# Side-chain replacements in a nanobody against a RelE/ParE family toxin

The target was a bacterial RelE/ParE family toxin from a type II toxin-antitoxin system.

Target sequence: MPLNYLKSYDRLFRKLTSPQQENAVKAIDALIEFINTGKKPQGLGLKKVRSDYWEIRLSVKNRIIFEFKSDIINFAFVGSHNEVKKFLKGKD

Starting nanobody, numbered sequentially along the chain: QLQLVESGGGLVQAGGSLRLSCTASGSTGTMGWFRQGPGKEREFVAVIILDMGYINYVDSVKGRFTISRDNAKNTLYLQMNSLKSEDTAVYYCAARRSISSDKMYWGKGTRVTVSS

A model of the two together, with the target as the first chain:
Amino acid sequence: MPLNYLKSYDRLFRKLTSPQQENAVKAIDALIEFINTGKKPQGLGLKKVRSDYWEIRLSVKNRIIFEFKSDIINFAFVGSHNEVKKFLKGKD
Amino acid sequence: QLQLVESGGGLVQAGGSLRLSCTASGSTGTMGWFRQGPGKEREFVAVIILDMGYINYVDSVKGRFTISRDNAKNTLYLQMNSLKSEDTAVYYCAARRSISSDKMYWGKGTRVTVSS
């Protein structure tokens, strides 16, 4: 499964605290295991939020957004519920 | 609760084919096959993630096994071609009710024996 980290994701990731960055890496690892095997750890929070866009849980308040299209994952955004809504509004 | 019932296992000569079926008692979002060979840990074989339209296989079965689903019948299939003695195992169907569900359901398994 090809993975891309878009510039928008990288900029937001670098603004995260070190513990938040570690949690983001763990969340992405859990997503990859799920996609590869169907085994999903508790708390992954995977759900579809738009036609080609999905979210997983980073923390109580923060989400990671990725696009899944043509068997490629593009990590596009990380942020709060409100920031996610604004990001997704531009993707309709 | 979700019930999964496998069928289609049996004895087959090496190089032969079998088709496994797994019927689910309700809707599913993710389905897959796992297997446990003699004296081995249960291992992943194949998965279909319906909402993502994604299919994956363990490398040892790529090109020989095909996972598919009949959505109308809630039935998962595993077409196994060019069978090898290494494919001898109990094959388990596994499913989640939705892509967001944390609970994984398991069937009782169906035995596949590949003889030389």

All structures and binding effects described here were predicted by computation, and none was measured.

## V47A and R96K

The first design combined V47A with R96K and ranked far worse than the starting nanobody. Binder V47, just before CDR2, had rested against target T37, while R96 in CDR3 had hydrogen-bonded to the backbone of target G38 and lain against K40. The variant could not be placed reliably. Alanine offers less surface and lysine lacks arginine's branched hydrogen-bonding group, so either could have contributed.

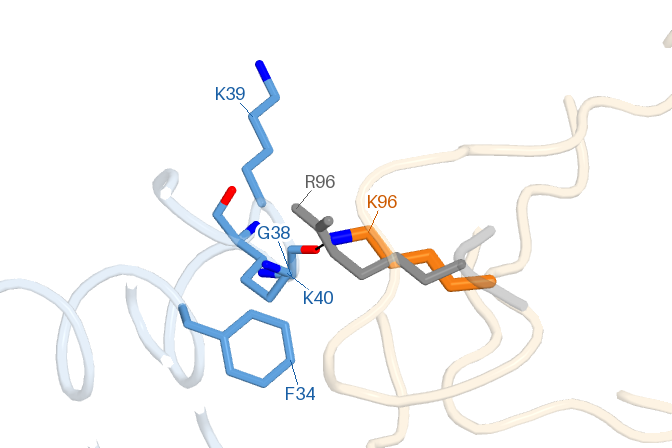
R96K beside target G38, K39 and K40, with the old side chain in gray, the new one in orange and target residues in blue. Throughout, dashed lines are the polar contacts of just the one model drawn; the discussion ignores those that don't recur across predictions.

## V47A and S100G

Pairing V47A with S100G was predicted to destabilize the complex. Binder S100 had formed a backbone hydrogen bond with target K40. No dependable binding geometry emerged, but glycine may have loosened CDR3, or the shorter side chain at binder position 47 may have lost target T37.

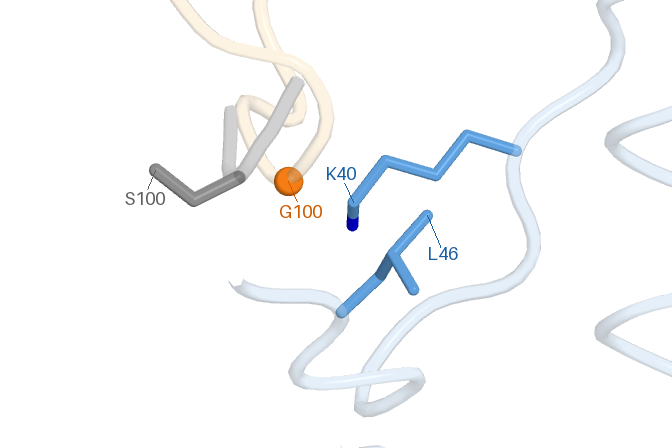
S100G near target K40 and L46.

## M52W and N56Y

With M52W and N56Y, the modelled interaction got weaker. Binder M52 in CDR2 had occupied a hydrophobic patch formed by target I35, W54 and F68, and binder N56 had hydrogen-bonded to the backbone of target N36. Both replacements added bulk, so crowding was plausible, although the new complex was too uncertain to show it.

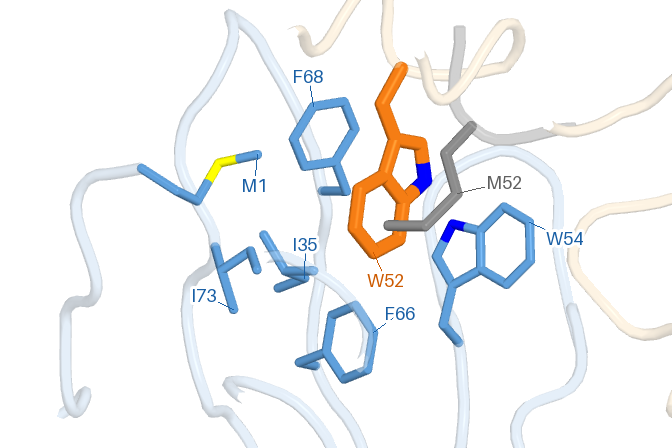
M52W among target I35, W54, F66 and F68.

## S100E and D102Y

The design carrying S100E and D102Y ranked about level with the start, which remained the current lead. Binder E100 kept the backbone hydrogen bond to target K40. Tyrosine at binder position 102 gave up the salt bridge to that lysine, instead lying against target K40 and Q42 and hydrogen-bonding to the backbone of G43 and L44. Binder S101 also lost its bond to target K40, and the gains and losses apparently cancelled.

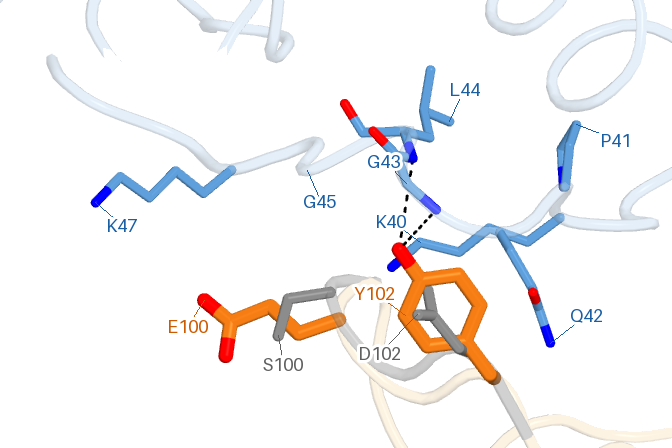
D102Y and S100E alongside target K40, Q42, G43 and L44.

## I99L and S100V

A nanobody with I99L and S100V was predicted to bind more weakly. Binder I99 had reached from CDR3 to target F34, L46 and W54, and both replaced residues had made backbone hydrogen bonds to target K40. Altered branching may have disturbed the loop's fit, though there was no trustworthy structure to confirm this.

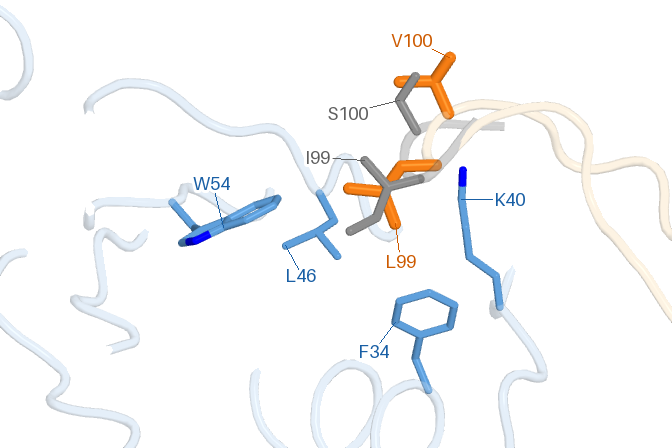
I99L and S100V with target F34, K40, L46 and W54.

## M52F and I99V

Together, M52F and I99V were predicted to stabilize the complex, and this design became the current lead. Binder F52 retained target I35, W54 and F68 and also reached F66. The smaller binder V99 kept target F34 and W54 but lost L46 and the backbone bond to K40.

Nearby, binder S100 switched its hydrogen bond from target K40 to the backbone of L46, and binder Y54 lost contact with target F68. Fuller coverage of the hydrophobic patch or a resettled CDR3 could explain the gain, but neither replacement was tested alone.

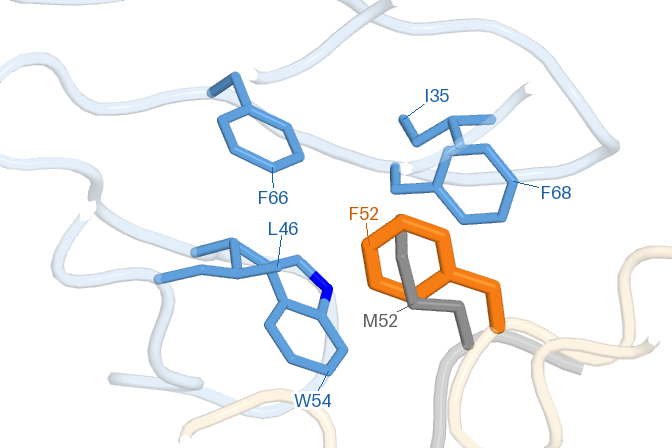
M52F amid target I35, L46, W54, F66 and F68.

## F52I and S101W

Introducing F52I and S101W made the modelled interaction much weaker, and left the binder's position unresolved. Isoleucine branches close to the backbone and may have fitted the hydrophobic patch poorly. Alternatively, tryptophan may have been too large where binder S101 had made a backbone hydrogen bond with target K40.

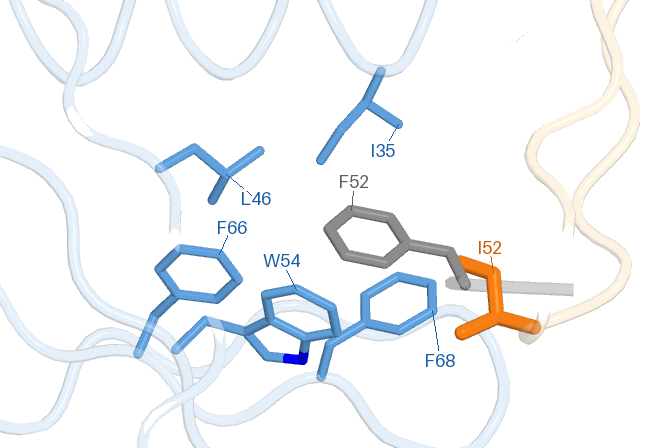
F52I laid onto the earlier design's pose, with target I35, W54, F66 and F68.

## F52H

On its own, F52H ranked far worse than the current lead. Phenylalanine at this binder position had been surrounded by target I35, W54, F66 and F68. Histidine's contacts could not be established, but its polar ring was probably ill suited to burial among these side chains, suggesting that aromaticity alone was insufficient.

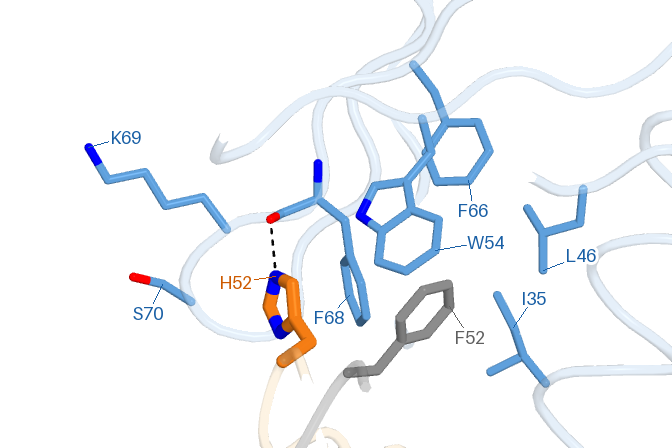
F52H with target I35, L46, W54, F66 and F68.

## V47I and D102M

The replacements V47I and D102M were predicted to destabilize the complex. Binder D102 had formed a salt bridge with target K40, touched Q42 and hydrogen-bonded to the backbone of G43. Methionine cannot supply that charge, and isoleucine may have crowded target T37. Without a reliable model of the variant, both explanations remained tentative.

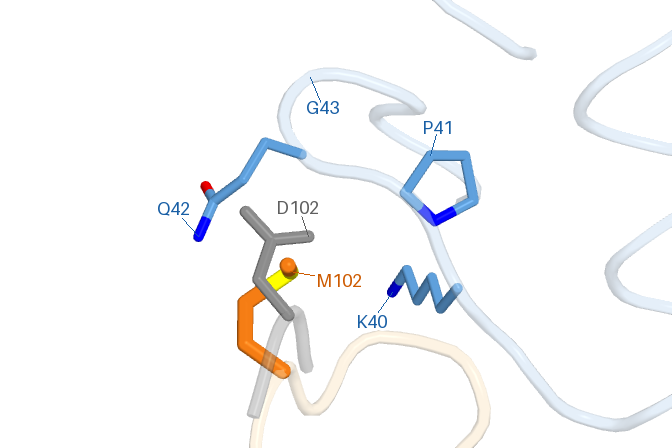
D102M next to target K40, P41, Q42 and G43.

## D51N and Y54I

Weaker binding was predicted for D51N with Y54I, both in CDR2. Binder D51 had leaned on target W54, while binder Y54 had spanned target M1, I35 and D71. The new arrangement was uncertain, but isoleucine would probably cover less of this surface than a tyrosine ring.

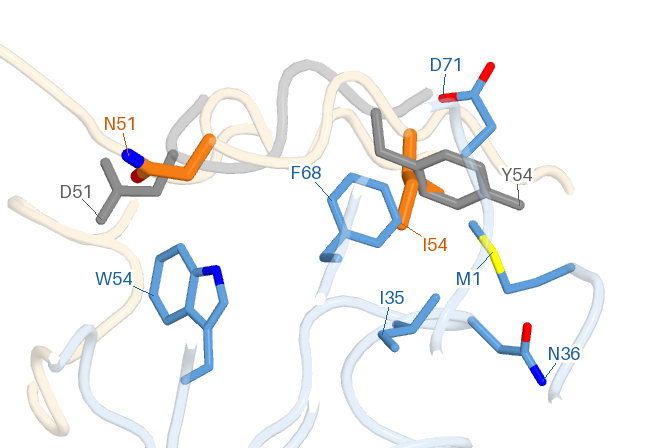
Y54I and D51N near target M1, I35, W54 and D71.

## D51M and Y54A

Changing the same positions by D51M and Y54A gave a design that ranked far worse. It too yielded no credible binding mode. The larger penalty was consistent with alanine removing still more of the surface that had met target M1, I35 and D71, although an effect of methionine could not be excluded.

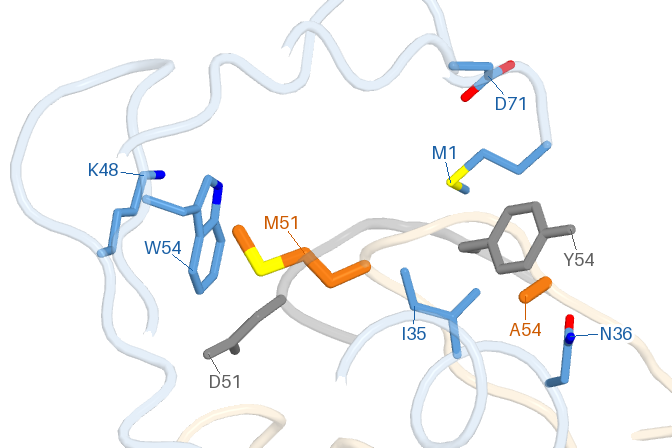
Y54A and D51M with target M1, I35, W54 and D71.

## T30L

The single replacement T30L in CDR1 was predicted to make the nanobody bind more tightly, and it was carried forward. Threonine had only grazed target F34 and G38, whereas leucine settled against both. The longer nonpolar side chain probably filled space left open beside the target helix.

Other contacts shifted in response. Binder Y54 gained a hydrogen bond to target N36, binder R96 met target F34, and binder V99 formed a backbone bond to target K40. Binder I49, F52 and D102 lost their packing against target F34, F66 and Q42, respectively.

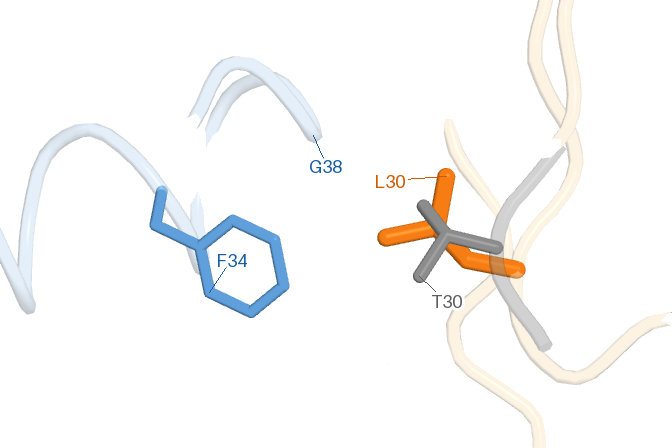
T30L beside target F34 and G38.

## I49V and S101Q

Adding I49V and S101Q to the new lead weakened the modelled interaction. Binder V49 still touched target I35, binder Q101 kept the backbone bond to target K40, and binder F52 regained target F66. These contacts did not explain the decline.

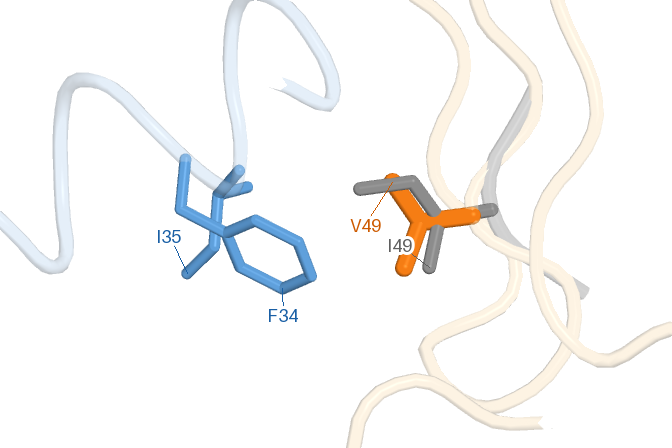
I49V near target F34 and I35.

## F52L

F52L left predicted binding essentially unchanged and was not adopted. Leucine met target I35, W54 and F68 just as phenylalanine had, while binder Y54 exchanged its hydrogen bond to target N36 for contact with D71. Set against the histidine result, this suggested that binder position 52 needed a suitably shaped hydrophobic group, with or without a ring.

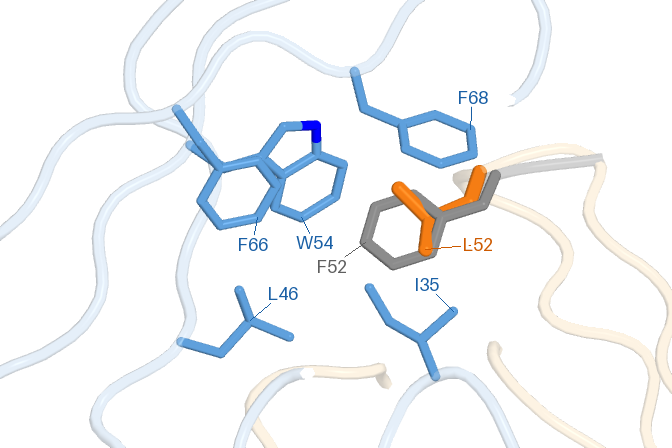
F52L among target I35, W54, F66 and F68.

## R96Q

R96Q alone was predicted to destabilize the complex severely. Binder R96 had lain against target F34 and K40 and hydrogen-bonded to the backbone of G38, despite the lysine's nearby positive charge. The glutamine variant could not be positioned with any certainty. Arginine's reach and hydrogen bonding appeared to be worth more than relief from charge repulsion.

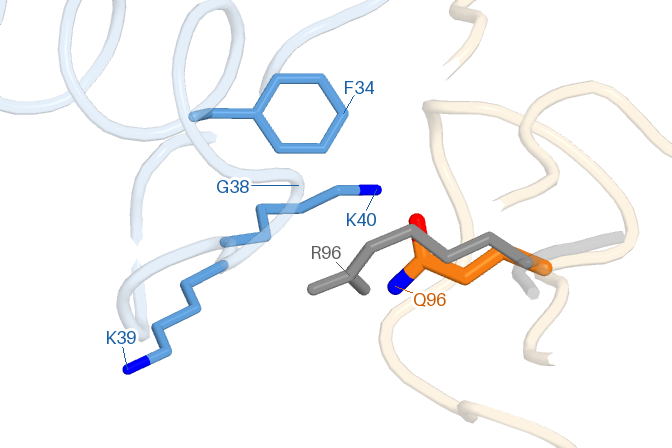
R96Q with target F34, G38, K39 and K40.

## D51E and F52M

The modelled interaction grew stronger with D51E and F52M, and this design became the current lead. Binder E51 only brushed target W54, against which aspartate had packed. The restored binder M52 touched target F66 as well as I35, W54 and F68, and binder Y54 traded its bond to target N36 for contact with D71. Flexible methionine may have fitted the patch better in this setting, but its effect could not be separated from that of glutamate.

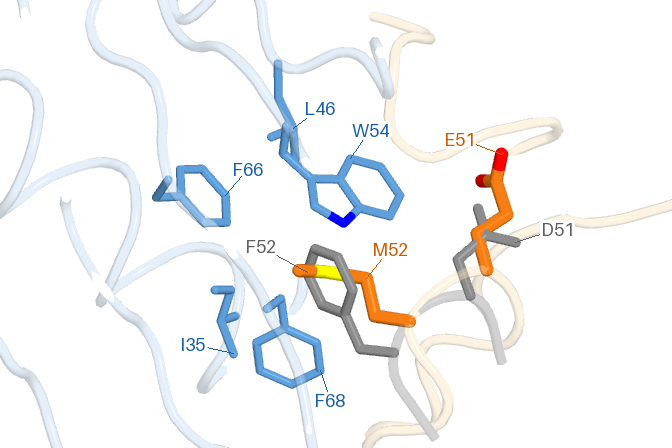
F52M and D51E with target I35, W54, F66 and F68.

## M52F and N56Y

Combining M52F with N56Y produced a design that ranked far worse. Binder F52 lost target F66, and binder Y56 still touched target N36 but no longer hydrogen-bonded to its backbone. Binder Y54 swapped target D71 for a hydrogen bond to N36. Because phenylalanine had served in earlier leads and both designs containing N56Y fared poorly, that replacement was the likelier cause, though it was never isolated.

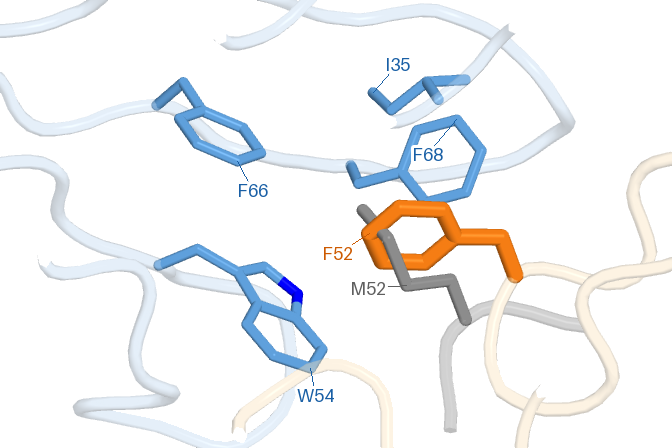
M52F beside target I35, W54, F66 and F68.

## Y54F and R96E

The nanobody bearing Y54F and R96E was predicted to bind far more weakly. Without the hydroxyl, binder F54 lost target D71. Binder E96 gained a salt bridge with target K40 but forfeited the hydrogen bond to the G38 backbone, and packing shifted at binder L30, V47 and I49. Given the R96Q result, losing arginine probably accounted for much of the damage, which the new charge pair did not offset.

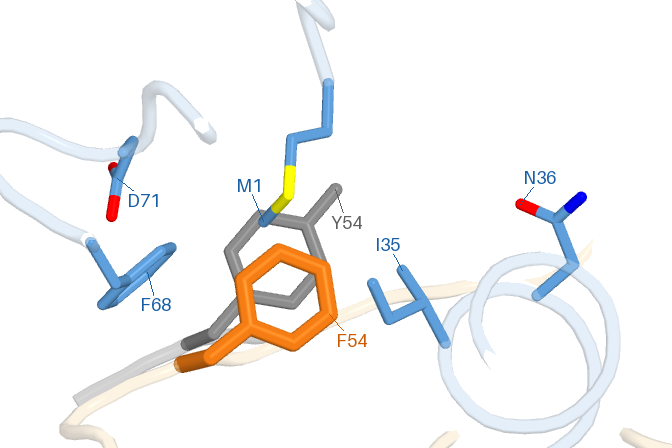
Y54F near target M1, I35, F68 and D71.

## The resulting design and the target's preferences

The best design overall was the lead obtained with D51E and F52M. It ranked far better than the start and had a confidently predicted interface. It differed from the start by T30L, D51E and I99V, position 52 having returned to methionine.

Final sequence: QLQLVESGGGLVQAGGSLRLSCTASGSTGLMGWFRQGPGKEREFVAVIILEMGYINYVDSVKGRFTISRDNAKNTLYLQMNSLKSEDTAVYYCAARRSVSSDKMYWGKGTRVTVSS

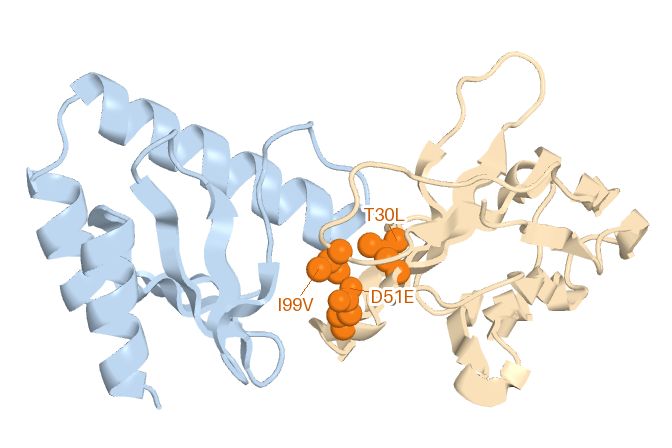
The whole final complex, with the target in pale blue, the binder in pale orange and side chains that differ from the start as orange spheres.

The predictions favored a binder that covered the target's hydrophobic surface with well-fitted nonpolar groups. Leucine at binder position 30 met target F34 and G38, and valine at 99 met target F34, L46 and W54. Methionine, phenylalanine or leucine at binder position 52 suited the patch around target I35, W54 and F68. Binder F34, F44, V47, I49 and Y54 extended the packing along the target helix and adjoining loops, and every design that replaced Y54 ranked worse, though always with a second replacement.

For polar contacts, the predictions favored arginine at binder position 96 and asparagine at 56, bonding to the target backbone at G38 and N36. Binder S100 and S101 supplied further backbone bonds, and D102 paired with target K40, although a design with tyrosine there ranked similarly.

The clearest changes to avoid were histidine at position 52 and removal of R96, even for a charge complementary to target K40. Paired replacements also argued, less directly, against alanine at binder positions 47 and 54, tyrosine at 56 and tryptophan at 101.